# Mutating a nanobody against a Flavobacterium TIGR04255 family protein

The target, a TIGR04255 family protein or possibly one domain of it: MYPTKITPNPLVSSTIEIRFKTEIEHSSIFKLFYGKLSDALPEFESTTLPRDIRIKNPELKLYPDYVFSNDDYSVSFNENFISFENITEYKLWKNYSTSFKDILSLILGSKVIDTIDRIGIRYQSKFSVENFATILKEVPSMKIDELEENFVSYTTKILSENFDLLVQLKKDITENTFNSEETKGHLIDIDVSISNNVEHADIVNCIESGHSLLKRTFFGLLKDDFIKTLNPEY

The starting nanobody: QVQLQESGGGLVQAGGSLRLSCAVSGIFGDVPHIYWYRQAPGKQRELVAIIGSGPSKIYADSAKGRFTISRDNTKNTVYLQMDNLKPEDTAVYYCNAPDSNRLYWGQGTQVTVSS

The predicted pose of the binder on its target:
Amino acid sequence: MYPTKITPNPLVSSTIEIRFKTEIEHSSIFKLFYGKLSDALPEFESTTLPRDIRIKNPELKLYPDYVFSNDDYSVSFNENFISFENITEYKLWKNYSTSFKDILSLILGSKVIDTIDRIGIRYQSKFSVENFATILKEVPSMKIDELEENFVSYTTKILSENFDLLVQLKKDITENTFNSEETKGHLIDIDVSISNNVEHADIVNCIESGHSLLKRTFFGLLKDDFIKTLNPEY
Amino acid sequence: QVQLQESGGGLVQAGGSLRLSCAVSGIFGDVPHIYWYRQAPGKQRELVAIIGSGPSKIYADSAKGRFTISRDNTKNTVYLQMDNLKPEDTAVYYCNAPDSNRLYWGQGTQVTVSS
Repeated sequence: MYPTKITPNPLVSSTIEIRFKTEIEHSSIFKLFYGKLSDALPEFESTTLPRDIRIKNPELKLYPDYVFSNDDYSVSFNENFISFENITEYKLWKNYSTSFKDILSLILGSKVIDTIDRIGIRYQSKFSVENFATILKEVPSMKIDELEENFVSYTTKILSENFDLLVQLKKDITENTFNSEETKGHLIDIDVSISNNVEHADIVNCIESGHSLLKRTFFGLLKDDFIKTLNPEY
Repeated sequence: QVQLQESGGGLVQAGGSLRLSCAVSGIFGDVPHIYWYRQAPGKQRELVAIIGSGPSKIYADSAKGRFTISRDNTKNTVYLQMDNLKPEDTAVYYCNAPDSNRLYWGQGTQVTVSS
């Protein structure tokens, strides 16, 4: 069984993303999303990135044209993607998924999304423990004769239940601040996605199943002793 | 979370040079793409230059040949070298970074080019 709540919660980012194709002209996309989203997400920001710059430079494909937000959530989009993120403390899956479903209804009501290229859910967690090995069930390592490797970054991609599961473990990452000493932490970054044959009616089920896989993966990486220190609730 | 702080703005005569700095903090993992924008009074914000995590640099037409974007990863700082400045370059200059689903902006630094 996996916890439904942990305290303290190491989660620092939670994102649900839809990559799509649209038959709507680029100039109309903003108005259609604005018409649906602005009441629920009244804060608004644009980047004014020129479209020709984006088209010529594929690394900018997912740079947003617009961000809508309220106190709790943001929605970012351009002609290629739309994503939903919690921007305050994590409110647990039940509340997060309910809010996503409400926003998804508005997104689909805009009629911008035609076909879905990818749906993903990504959770990033930061750990301030001194030694990352003390919290992991298995520590990635390689031994080359007498030379022992301590990993700095480990990335693996697993196909499970028709999802692409991308797991990244990053050790001893430095976080700088303007007016304080460097702090170090460790990152567990889990991205679960599906890229084929997703109908609009299946989005919610894909996200529920994807989150279930993400959750099993996250807790499956951690030692039971460490999970106990997080005051788990089942 | 990412925080951005611009500096290096000021008053300069036409034909002069300035170097703007964008200090980046709160990076946890890979260094993000950093965008320089500017906004003159009464105008929309416009792109100036972009620097990626690798060698990639992208310039808006107004900046090509006069401005150079660079990065010092040991200081987590992005620079915008602005040469041969003109009065139309007068604006507040902002750096910007996306991180996941959020856009982060600095407070901006004023550049004023007198004729």

The site spanned a set of target strands, a loop and helix stretch from Thr47 to Pro64, and an edge around Asn176 and Phe178. Numbering runs sequentially along each chain and follows no antibody scheme. Every structure and outcome here came from a computational prediction of the interface, and none was confirmed by experiment.

## CDR contacts with the target's helix and strands

The first design paired Ile58Asn with Arg102Tyr and scored far below the starting nanobody. Binder Ile58 had rested against target Ile53 and Asn57, and Arg102 against target Ile87. The mutant could not be placed reliably, so its contacts offered no explanation, and both mutations were dropped.

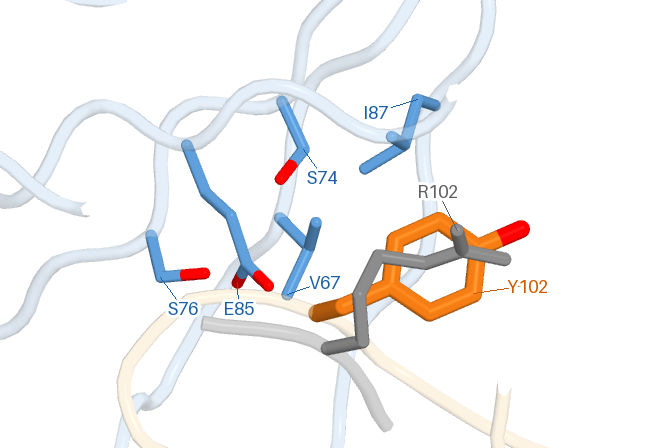
Arg102Tyr, with the old side chain gray, the new one orange, and target Val67, Ser74, Glu85 and Ile87 blue. The close-ups each come from a single predicted structure, whose polar contacts are dashed; only those that persist from model to model count as bonds in the text.

Phe28Ser with Asn101Gly left predicted affinity about level, and the start remained the working design. Serine gave up the ring's packing on target residues including Ile173 and Leu187. Glycine traded hydrogen bonds to target Ser76 and Ser83 for backbone bonds to Ser74 and Glu85. The changes may have offset each other, or each may have mattered little.

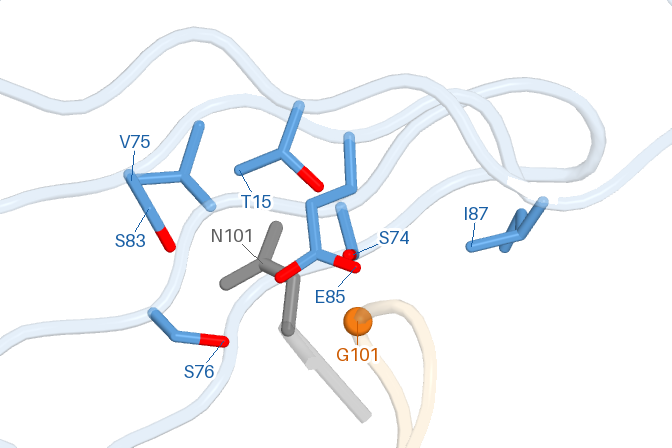
Asn101Gly beside target Ser74, Ser76, Ser83 and Glu85.

With Gly52Leu and Ser100Asn, predicted affinity rose, and this became the working design. Leu52 packed against target Glu59 where glycine had made no lasting contact, although binder Ser56 lost its hydrogen bond to that glutamate. Ser100 had only grazed the strands, whereas the longer amide hydrogen-bonded to target Ser13, Arg122 and Gln124. Either mutation could have supplied the gain.

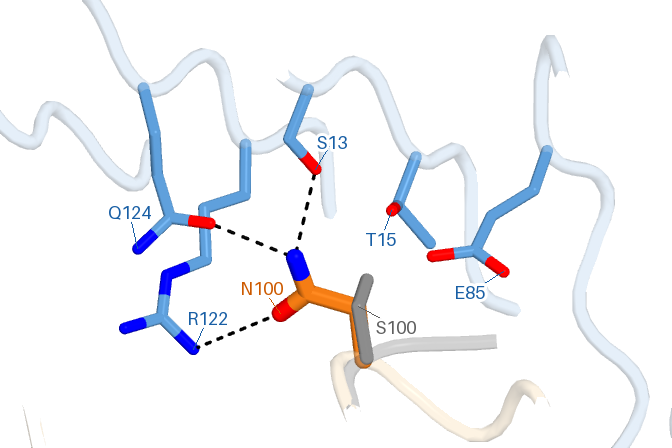
Ser100Asn with target Ser13, Arg122 and Gln124.

Phe28Pro plus Asn101Gly underperformed the new working design in silico and was discarded. Proline merely brushed target Val12 and Ile173, while glycine again bonded to target Ser74 and Glu85 but surrendered packing on Phe81 and Ser83. Binder Asn100 and Leu103 also lost contacts, suggesting that CDR3 had shifted.

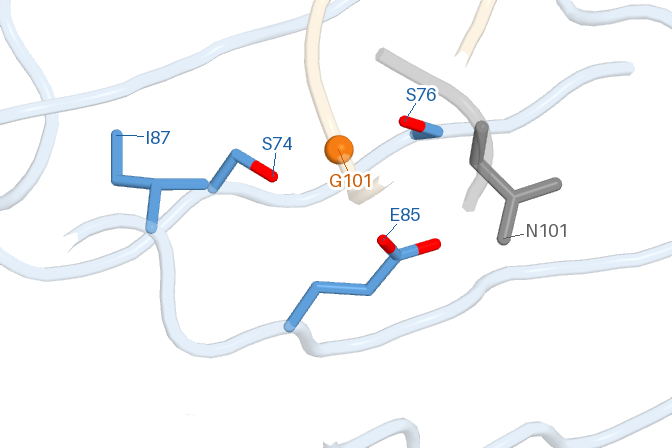
Asn101Gly near target Ser74, Ser76 and Glu85, with the old binder overlaid on the new pose.

Tyr35Asn and Asn100His were predicted to destabilize the complex greatly, and neither was kept. Asn35 offered a hydrogen bond to target Tyr63 in place of aromatic packing on Leu60 and Tyr63. His100 lost the amide's bonds to target Ser13, Arg122 and Gln124, perhaps because a rigid ring presents its polar atoms at different angles.

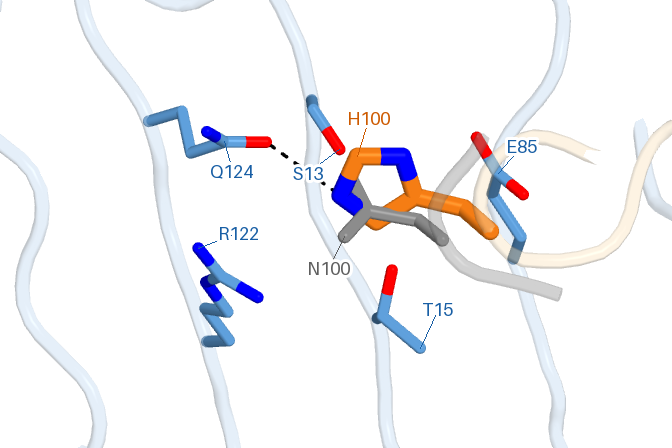
Asn100His among target Ser13, Thr15, Arg122 and Gln124.

Combining Phe28Pro with Arg102Tyr made the nanobody less likely to bind, by the model, so the working design stood. Tyr102 added packing on target Val67 and Ser74 and a backbone bond to Glu85, but of the phenylalanine's partners Pro28 retained only target Leu187. Both proline designs had lost ground, though neither isolated that mutation.

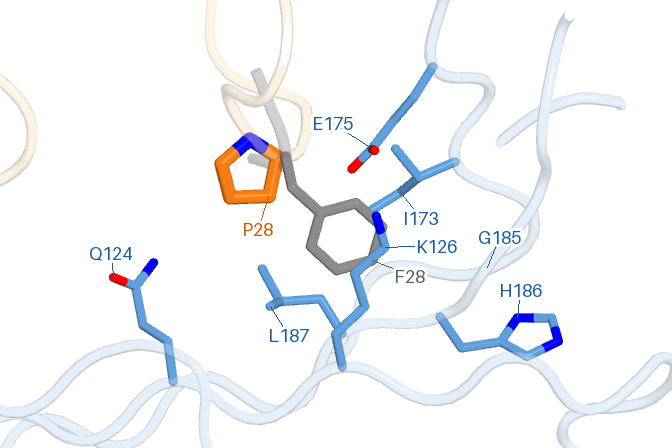
Phe28Pro facing target Lys126, Ile173 and Leu187.

## Around target Tyr63 and Asn176

Gly26Phe with Pro98Phe outperformed the working design in silico and replaced it. Position 26 simply kept its backbone hydrogen bond to target Asn176. Pro98 had touched only target Tyr63, whereas the phenyl ring also reached Pro64, Ser76 and Phe81. Covering this largely hydrophobic patch seemed the likelier source of the gain, although the mutations were not tested separately.

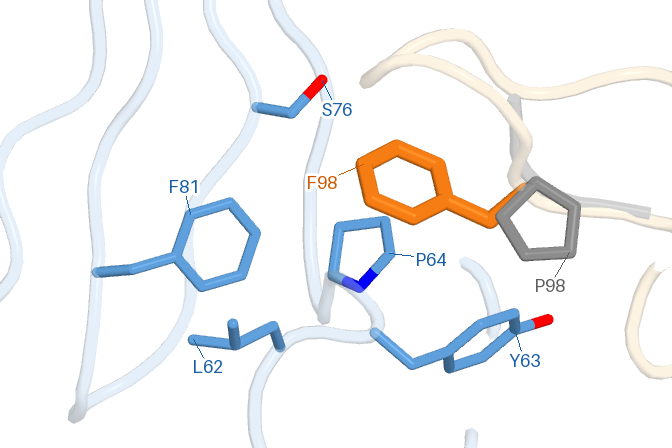
Pro98Phe with target Tyr63, Pro64, Ser76 and Phe81.

After Ile58His and Asn96Val, predicted affinity fell sharply, and the pair was dropped. His58 gained a hydrogen bond to target Asn57, but valine's nonpolar side chain could not replace the bond from Asn96 to target Tyr63. Binder Phe98 also slipped off target Ser76 and Phe81, so the damage may have centred on this patch.

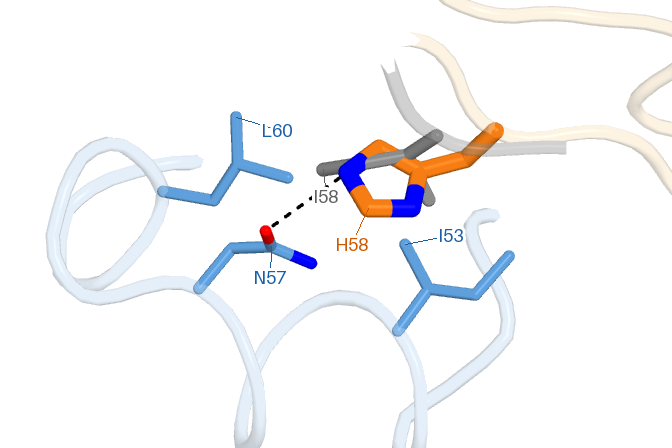
Ile58His beside target Ile53, Asn57 and Leu60.

A design carrying Phe26Leu and Phe98Tyr scored about level with the working design and was not adopted. Leu26 packed against target Asn176 instead of bonding to its backbone. Tyr98 kept the same partners as phenylalanine, suggesting that the ring did the work and the hydroxyl was tolerated.

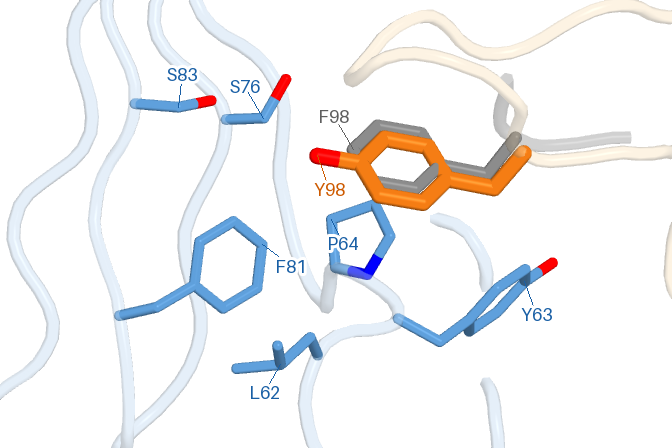
Phe98Tyr with target Tyr63, Pro64, Ser76 and Phe81.

Leu52Ile with Asn96Lys scored far below the working design and was set aside. Ile52 added contact with target Leu60, and Lys96 bonded to both target Tyr63 and the Thr47 backbone. However, binder Tyr37 switched from target Thr47 and Tyr63 to Thr48, and binder Tyr35 left target Leu60. The long, charged lysine may have crowded its neighbours or been costly to bury.

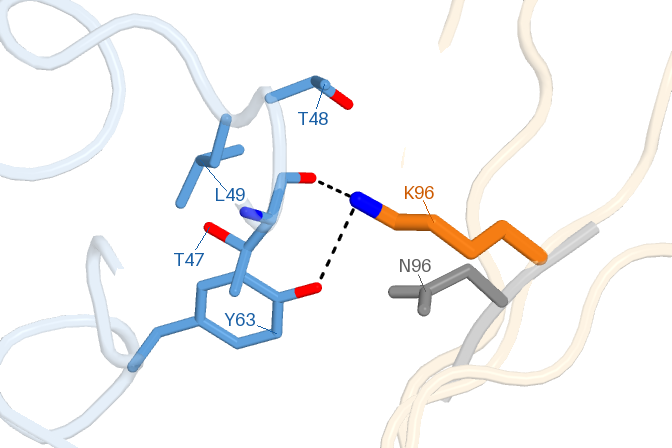
Asn96Lys near target Thr47, Thr48 and Tyr63.

Phe26Thr and Phe98Tyr made no appreciable difference to predicted affinity, leaving the working design in place. Tyr98 again reproduced the ring's packing. Thr26 only skimmed target Thr174, Glu175 and Asn176, so even the backbone bond at this position appeared dispensable.

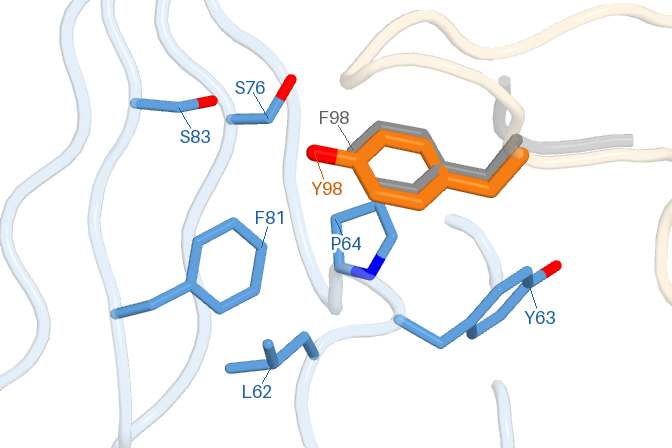
Phe98Tyr among target Leu62, Tyr63, Phe81 and Ser83.

## CDR1 and the CDR3 loop

Phe28His together with Leu103Ile underperformed in silico and was not retained. The more polar histidine exchanged packing on target Val12 and Leu187 for glancing contacts. Ile103 held target Val67 but lost Glu45 and Thr47, possibly because isoleucine branches closer to the backbone than leucine.

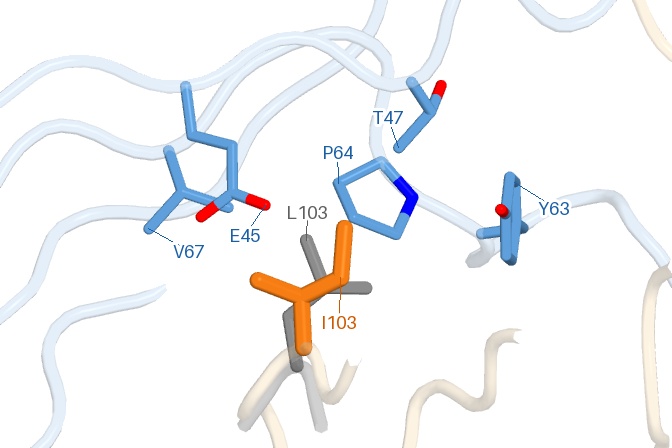
Leu103Ile with target Glu45, Thr47 and Val67.

Arg102Thr and Leu103Phe were predicted to destabilize the complex and were left out. Short Thr102 lost the arginine's contacts with target Glu85 and Ile87. Phe103 reached further, adding target Tyr63 and Pro64, but binder Tyr37 lost its hydrogen bond to that tyrosine. The larger ring may have gained its contacts at a neighbour's expense.

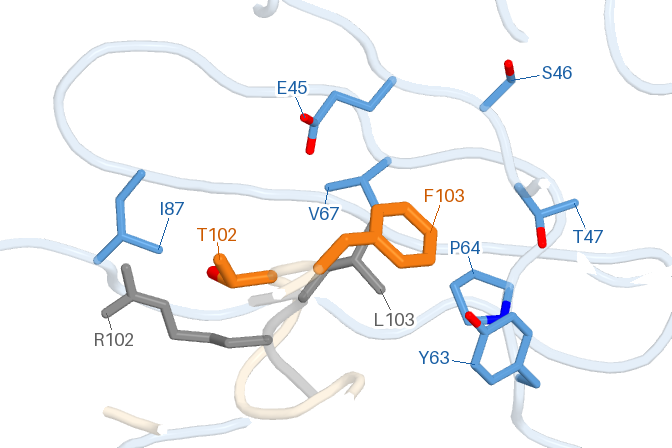
Leu103Phe and Arg102Thr with target Glu45, Tyr63, Val67 and Ile87.

With Phe26Trp and Gly29His, the nanobody was about as likely to bind as before, by the model, and the working design stayed. Trp26 preserved the backbone bond to target Asn176, while His29, like glycine, only brushed target Ile173. Neither larger side chain found new packing.

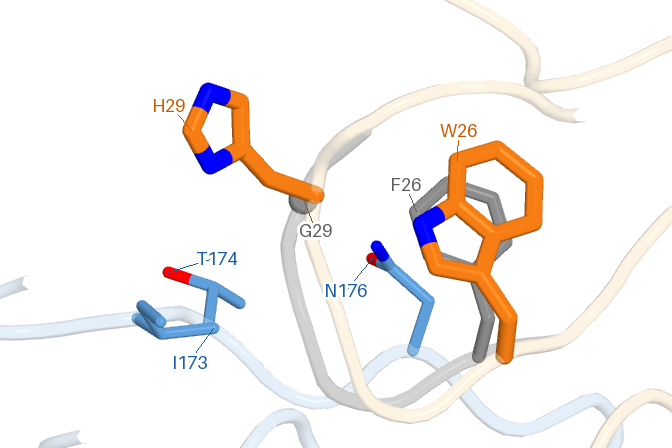
Phe26Trp and Gly29His near target Ile173, Thr174 and Asn176.

Phe28Met plus Tyr35Gln scored below the working design and was dropped. Met28 lost target Val12 and Leu187, and Gln35 kept target Tyr63 but not Leu60. Flexible chains may have covered these surfaces less well than rings. The earlier neutral design containing Phe28Ser, however, cautioned against blaming position 28 alone.

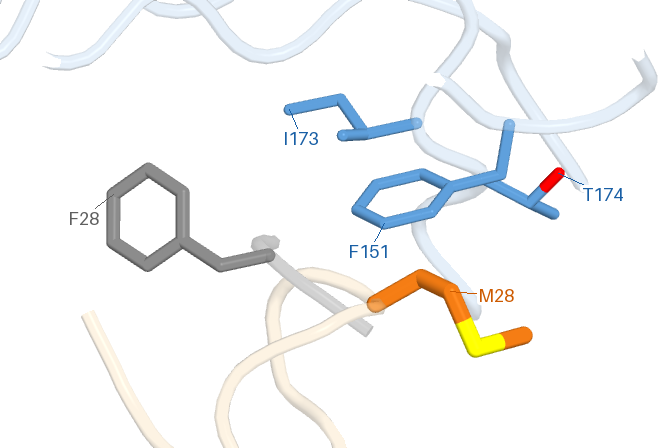
Phe28Met near target Phe151, Ile173 and Thr174, with the old binder overlaid on the new pose.

When Phe98Ile was paired with Leu103Phe, predicted affinity fell, and neither was carried forward. Ile98 held target Tyr63 and Pro64 but fell short of Ser76 and Phe81, consistent with a preference for an aromatic ring there. Phe103 again widened its own contacts while binder Tyr37 lost its packing on target Thr47.

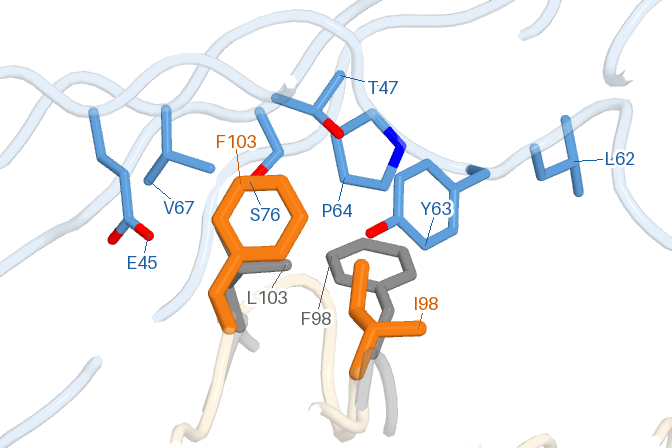
Leu103Phe and Phe98Ile with target Thr47, Tyr63, Pro64 and Ser76.

Asn100Gln with Asn101Leu underperformed the working design in silico. Although glutamine carries the same amide, it lost the bond to target Gln124, suggesting that length mattered. Leu101 still touched target Thr15, but its side chain could not hydrogen-bond to Glu17 or Ser83. Binder Phe98 also lost some packing, and a new salt bridge from Arg102 to target Glu85 did not make up the difference.

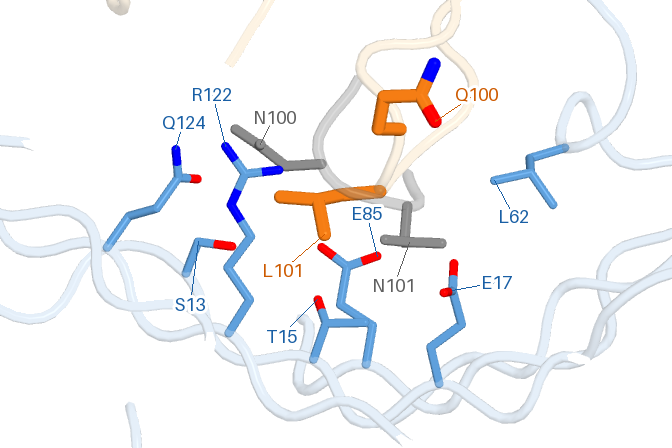
Asn101Leu and Asn100Gln with target Thr15, Glu17 and Gln124.

## The whole interface

The best design carried Gly26Phe, Gly52Leu, Pro98Phe and Ser100Asn. It scored far above the start, with a confidently predicted interface.

Its sequence: QVQLQESGGGLVQAGGSLRLSCAVSFIFGDVPHIYWYRQAPGKQRELVAIILSGPSKIYADSAKGRFTISRDNTKNTVYLQMDNLKPEDTAVYYCNAFDNNRLYWGQGTQVTVSS

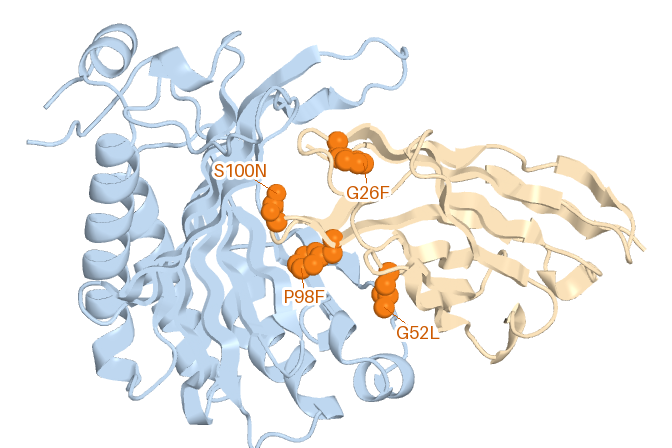
The final complex, with the target pale blue, the binder pale orange and the side chains that differ from the start as orange spheres.

The predictions favored a binder that surrounded target Tyr63, with Phe or Tyr at 98, packing from Tyr35, and hydrogen bonds from Tyr37 and Asn96. Against the polar strand residues they favored short amides, with Asn100 bonding to target Gln124 and Asn101 to target Glu17 and Ser83. Binder Leu52, Ile58, Arg102 and Leu103 supplied the surrounding packing, and Phe28 was the safer choice beside target Leu187. Position 26 accepted varied side chains. The salt bridge from binder Asp30 to target Lys170 and the framework packing on target Phe178 persisted, but were never tested.

The model disfavored designs with Val or Lys at 96, amides at 35, polar residues at 58, proline at 28, longer side chains at 100, or replacements at 102 and 103. Because mutations came in pairs, each of these preferences remains an inference. More generally, extra contacts at one position tended not to pay when the arrangement around target Tyr63 was disturbed.